Client: The target is a VOC domain-containing protein from Chloroflexota.

Target sequence: MADYWLDHIHLMSPDPLKTAEFYENMFGAKRISARDEGDGRASAKLDLSGITILIGQRTGDDAQFGLVHFGIGTKNLETAVETMKADGVEFTQDVREVRPGFKISFLKAPEGVSIELQEGSA

Starting minibinder: GKMTLNEFLFKLADLDDNAYFHAFDIVDEEEQAGNGATDAEIVAEIKKYQYDEFPELFDEFFASQ

Predicted complex (target, then binder):
């Protein structure tokens, strides 16, 4: 009986602070935090109505930009992963803890969409 | 030179964008806690969860301290 919710969207950009300004100006997203070392090294976290927008940086001629995955929260990650595997869902990363009390896994959704499935409290 | 927390974080981002944001969350929590954690203490916290994926980066950081 896992409830699921959309937690975040993960974007990659050649200029994360400029991309952040777009969502802030056009949709009223609020800047939660950002890091900027200059010389093109930056990242941002925004809030849009309870959904986090992560904007990381990629550079180079063969970089892929845009939406790279989105995150879905659950309260019972190991159970959800076991159930979904039994239903034939492909997992590309198994469950692991990535900070105190916060676990993730990655699955491949239809059409190759990457989903970070996560459990934890801030 | 001594590698700073920001240098560590952006080297991590070059290796794995998602690992970067999970480390970023740890940094935000440590800074909000207000305990005066040093760069080395914060990177040590991240190491508990990520060392097995990026051992050379962590070894480089701590060797510079």

Consultant: The structures and binding outcomes here are all predictions, with no measurements behind them.

Client: Assume Val27Ala is introduced into the binder. Is binding predicted to drop?

Consultant: No, it's predicted to rise, and this becomes the baseline. Valine and alanine at this helix 2 position both only graze target Arg35, so the contacts don't explain the gain.

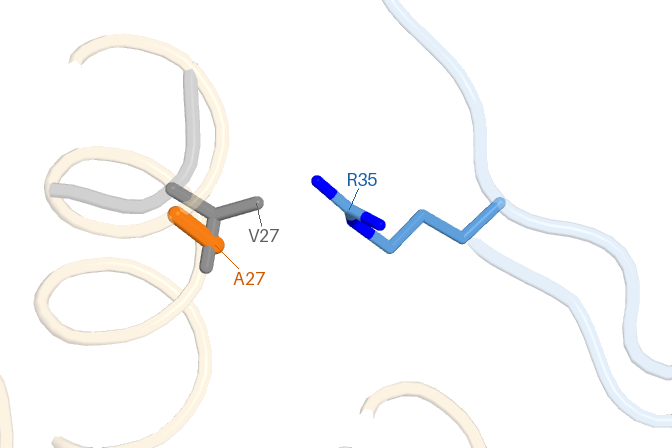
Val27Ala beside target Arg35, with the old side chain gray, the new one orange and target residues blue. These views use one predicted model apiece and draw its polar contacts as dashes; the description keeps to bonds found in a majority of the models.

Client: How would you classify the effect of Glu41Asp with Tyr49Asp: increased, decreased or unchanged binding?

Consultant: Greatly decreased, by prediction, with no reliable pose. In binder helix 3, Glu41 has no steady target contact, while Tyr49 lies against target Glu97, Val98, Arg99 and Pro100. Losing that ring is the likelier cause, though neither mutation is isolated.

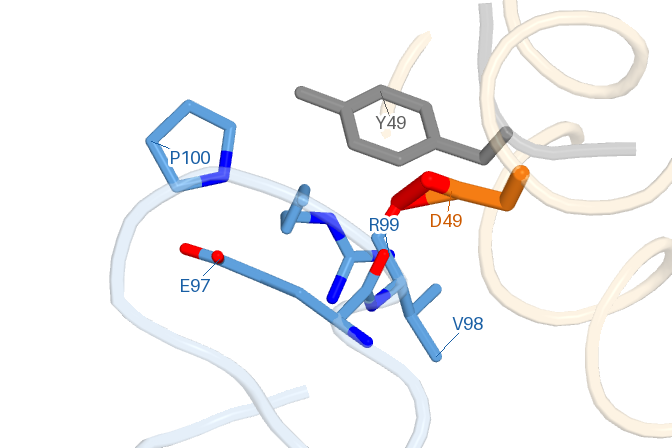
Tyr49Asp with target Glu97, Val98, Arg99 and Pro100.

Client: Would a design with Asp17Glu and His22Tyr beat the baseline?

Consultant: Most likely, yes; predicted binding improves, and both carry forward. Binder Glu17 keeps the salt bridge to target Arg58. Binder Tyr22, like the histidine, touches target Val98 and Ile104 and hydrogen-bonds to Glu116, but also rests against that glutamate. The longer side chains may fit better.

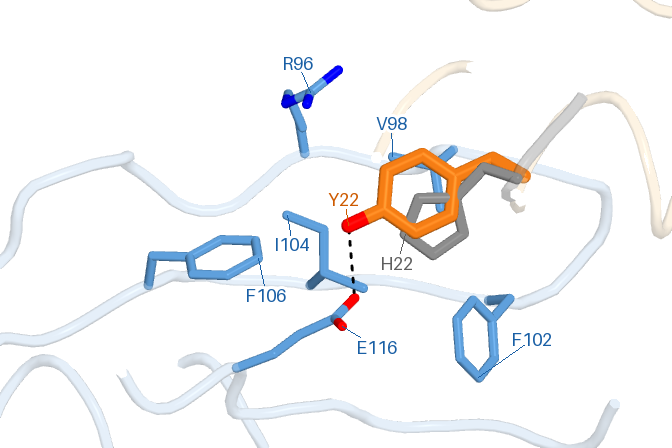
His22Tyr among target Val98, Ile104 and Glu116.

Client: Suppose Asn18Arg and Tyr49Phe go in. Is binding expected to fall?

Consultant: No, it's predicted to stay about level, so neither is kept. Binder Asn18 only brushes the target, whereas arginine nestles against target His10, Leu54, His69 and Phe106 and pairs with Glu116. Binder Phe49 retains tyrosine's contacts. Perhaps the cost of burying arginine's charge offsets its added contacts.

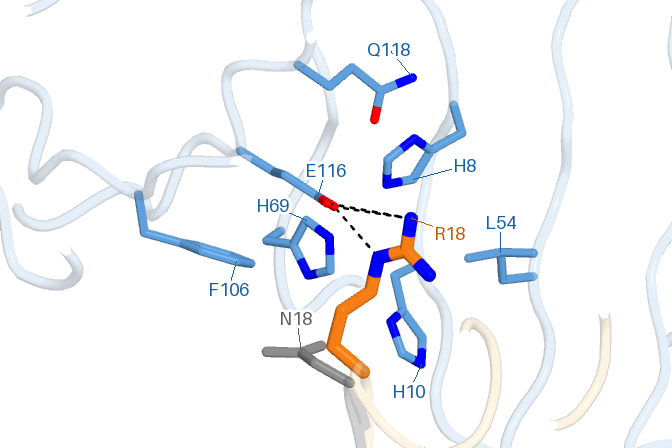
Asn18Arg with target His10, Leu54, His69, Phe106 and Glu116.

Client: Classify the effect of Glu31Ser on binding.

Consultant: A large predicted decrease. Serine loses the salt bridge to target Arg35, and binder Asn6, Leu9 and Phe10 lose contacts with that arginine too. The glutamate probably holds it in place for helix 1.

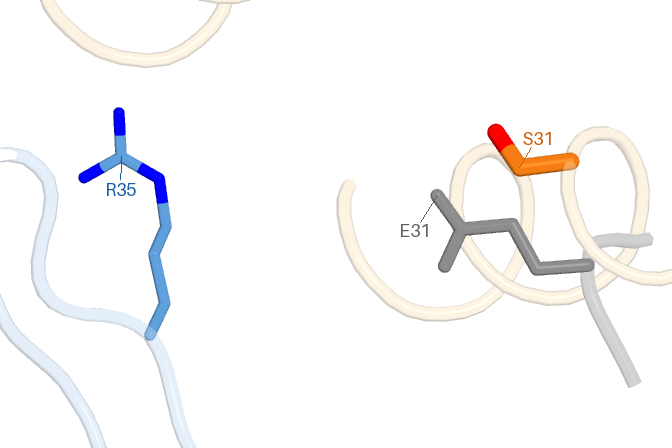
Glu31Ser beside target Arg35.

Client: If Asp25Tyr is built, would it outdo the baseline?

Consultant: Probably not; it's predicted to fall far short. Binder Asp25 forms salt bridges with target Lys45 and Arg99. Tyrosine instead meets target Leu54, Phe102, Ile104 and Glu116 in a different pose, suggesting that the charge helps set the binder's position.

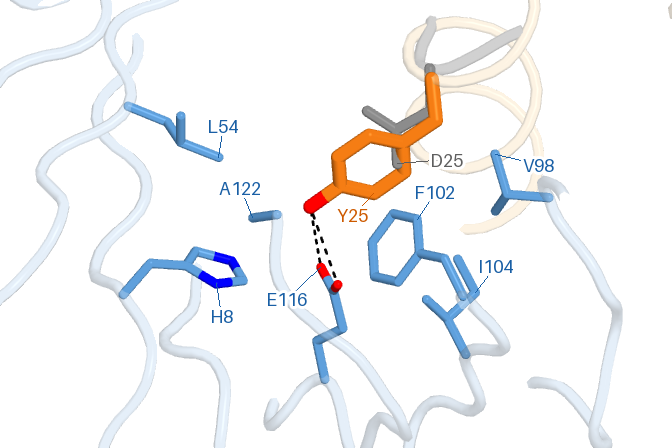
Asp25Tyr near target Leu54, Phe102, Ile104 and Glu116, with the old binder laid onto the new pose.

Client: Assume Phe10Leu and Glu17Asp. Does predicted binding drop?

Consultant: Yes, steeply, and the binder cannot be placed with confidence. Its Phe10 sits against target Arg35, Glu37, Arg41 and Ala42, which leucine may cover less well than a flat ring. Binder Asp17 reaches target Arg58 in earlier designs, so Phe10Leu is the stronger suspect.

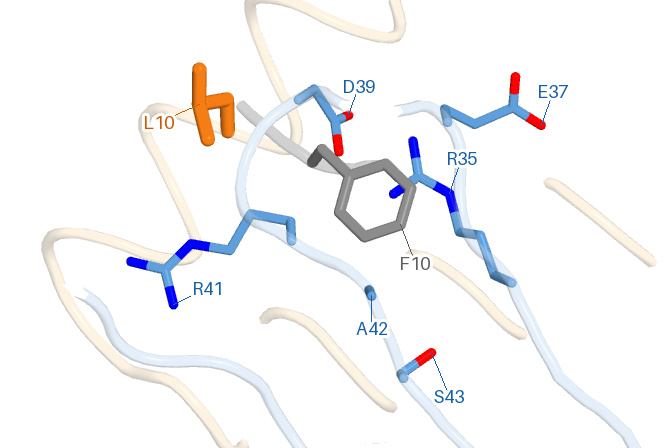
Phe10Leu with target Arg35, Glu37, Arg41 and Ala42.

Client: Phe10Ile with Glu53Gly: is binding increased, decreased or unchanged?

Consultant: Sharply decreased in the prediction. Binder Ile10 touches target Asp39 and Arg41 but gives up Arg35, Glu37 and Ala42, while glycine removes the salt bridge to target Arg96. Either loss could matter.

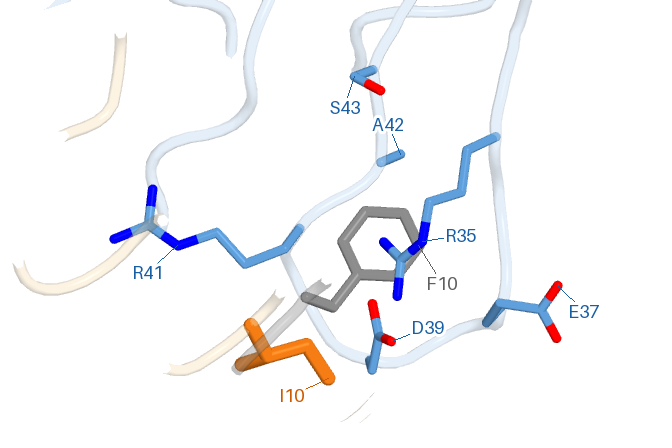
Phe10Ile with target Arg35, Asp39 and Arg41.

Client: Would Glu31Leu with Tyr49Phe beat the baseline?

Consultant: Probably not; predicted binding is weaker. Binder Phe49 preserves the ring's contacts, but leucine cannot pair with target Arg35, and binder Leu9 and Phe10 again lose that arginine. The resemblance to Glu31Ser points to the missing charge.

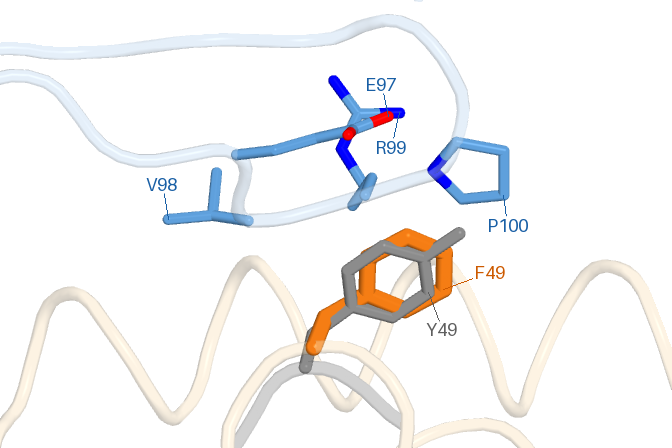
Tyr49Phe with target Glu97, Val98, Arg99 and Pro100.

Client: With Ala27His and Asp28Pro, is binding predicted to drop?

Consultant: Yes, heavily, and no dependable pose emerges. Binder Ala27 only skims target Arg35, but binder Asp28 forms a salt bridge with it and hydrogen-bonds to target Ser33. Proline cannot do either and may distort helix 2; histidine's share is unknown.

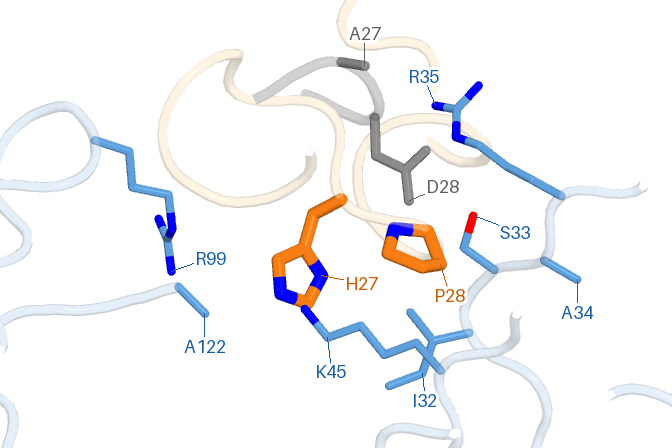
Asp28Pro and Ala27His near target Ser33, Arg35 and Lys45, laid onto the earlier design's pose.

Client: How do you classify Phe10His with Asp28Glu?

Consultant: Predicted binding is much decreased. The new histidine touches target Arg41 and hydrogen-bonds to the backbone of Asp39, but loses Arg35, Glu37 and Ala42. Binder Glu28 keeps its charge yet loses the bridge to target Arg35, so length may matter too.

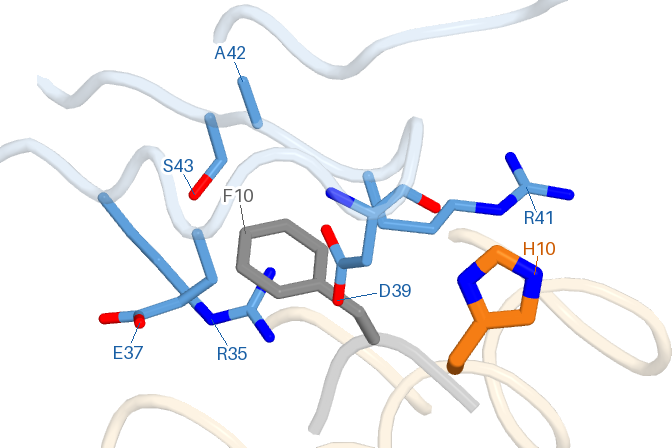
Phe10His with target Arg35, Asp39 and Arg41.

Client: Would a design carrying Phe21Ala and Glu31Asp bind better than the baseline?

Consultant: Probably not; it's predicted to be far weaker, with no trustworthy pose. Binder Phe21 covers target His10, Ser43, Leu54, Ile55 and Gly56. Alanine likely leaves a gap on those strands, and the shorter aspartate may struggle to reach target Arg35.

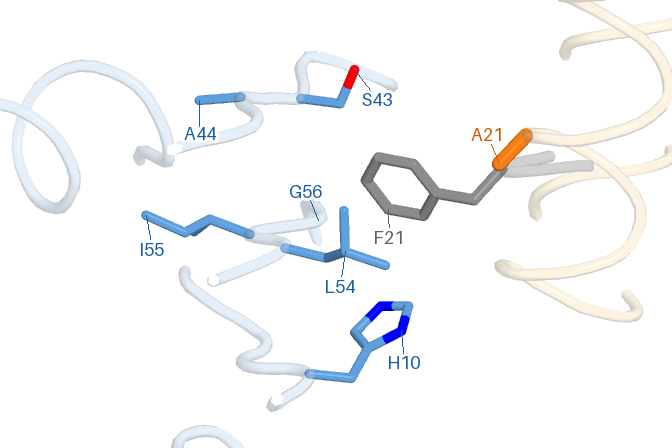
Phe21Ala with target His10, Ser43, Leu54, Ile55 and Gly56.

Client: Assume Tyr20Met and Phe24Met are introduced. Is binding predicted to drop?

Consultant: No, it's predicted to rise, and both join the baseline. Binder Met20 gives up tyrosine's hydrogen bond to target Ser43, while binder Met24 keeps the contacts with target Ser33, Ala34, Arg35 and Lys45. That lysine gains packing from binder Phe21 and a salt bridge from binder Asp28. Flexible methionines may let their neighbors settle, though neither can be credited alone.

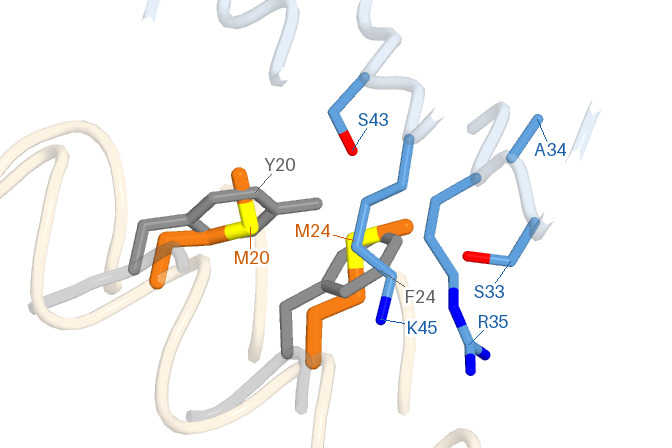
Phe24Met and Tyr20Met with target Ser33, Ala34, Arg35, Ser43 and Lys45.

Client: Classify the effect of Phe10Glu with Glu53Gln.

Consultant: Modelled binding is strongly decreased, and the pose shifts. Binder Glu10 merely grazes target Arg41, replacing broad ring packing with a charge that target Asp36 and Glu37 may repel. Binder Gln53 still hydrogen-bonds to target Arg96, but without the salt bridge.

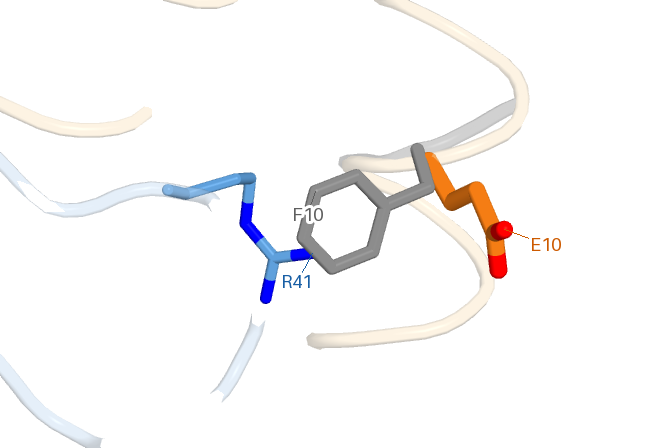
Phe10Glu beside target Arg41, with the old binder laid onto the new pose.

Client: Would Asn6Thr with Met24Leu beat the baseline?

Consultant: Probably not; it's expected to fall well short. Binder Thr6 touches target Glu37 and loses asparagine's hydrogen bond to Arg35. Binder Leu24 retains only target Arg35, perhaps because its branched shape fits poorly. The bridge from binder Glu29 to target Arg99 also disappears.

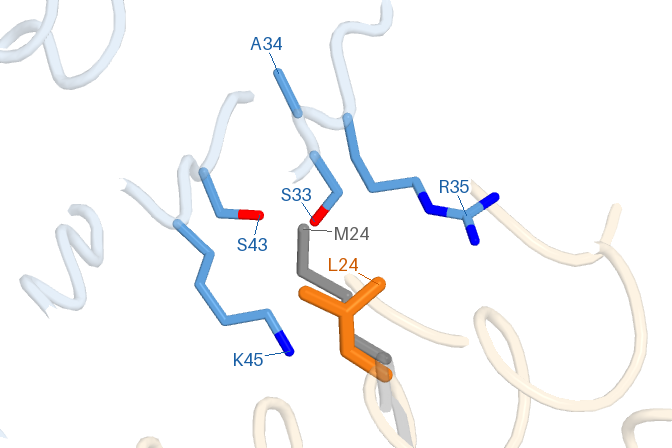
Met24Leu with target Ser33, Ala34, Arg35 and Lys45.

Client: Suppose Glu29Ile and Glu31Gly go in. Does predicted binding fall?

Consultant: Yes, a long way, leaving the pose uncertain. The mutations remove acids that pair with target Arg99 and Arg35, respectively, and glycine may also loosen helix 2.

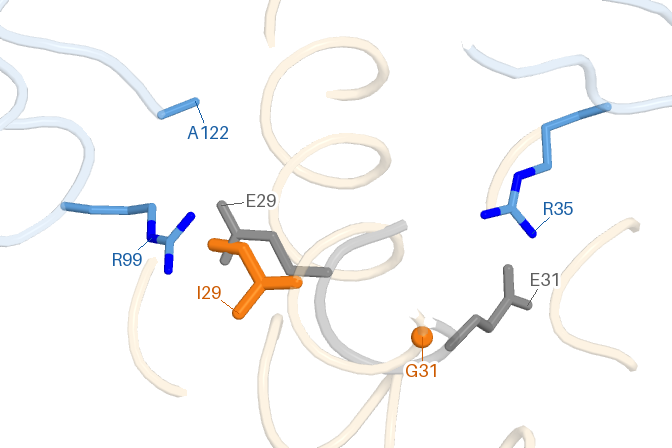
Glu29Ile and Glu31Gly near target Arg35 and Arg99, laid onto the earlier design's pose.

Client: Which design comes out best overall?

Consultant: The one combining Val27Ala, Asp17Glu, His22Tyr, Tyr20Met and Phe24Met. It is predicted to bind far better than the start, with a confidently modelled interface.

Its sequence: GKMTLNEFLFKLADLDENAMFYAMDIADEEEQAGNGATDAEIVAEIKKYQYDEFPELFDEFFASQ

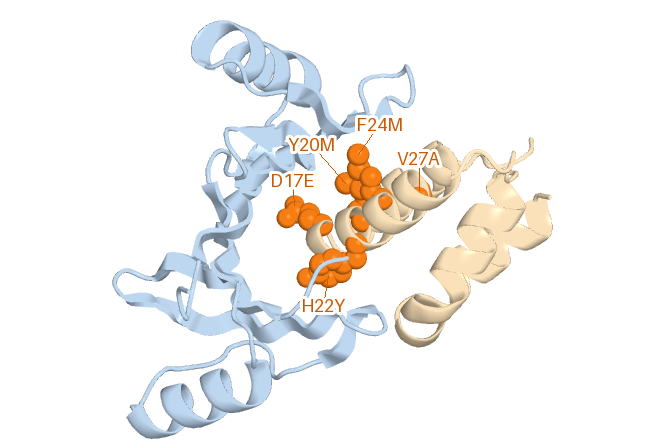
The final complex, with the target pale blue, the binder pale orange and side chains that differ from the start as orange spheres.

Client: What does this target want from a binder?

Consultant: The predictions favor nonpolar packing on its strands, surrounded by acids facing its basic residues. On the binder, that means phenylalanine at 10 and 21, methionine at 24 alongside Met20, an aromatic ring at 49 and a small residue at 27. Binder Tyr22 and Asn6 supply hydrogen bonds to target Glu116 and Arg35, respectively.

Among the binder's acids, the clearest cases are Glu31, facing target Arg35, and Asp25, facing target Lys45. Binder Asp28 bridges both partners, while binder Asp14, Glu17, Glu29 and Glu53 pair with target Arg41, Arg58, Arg99 and Arg96, respectively.

The predictions disfavor removing the charge at binder 25 or 31. Paired mutations also caution against losing the rings at 10, 21 or 49, or putting proline or glycine into the contacting helices.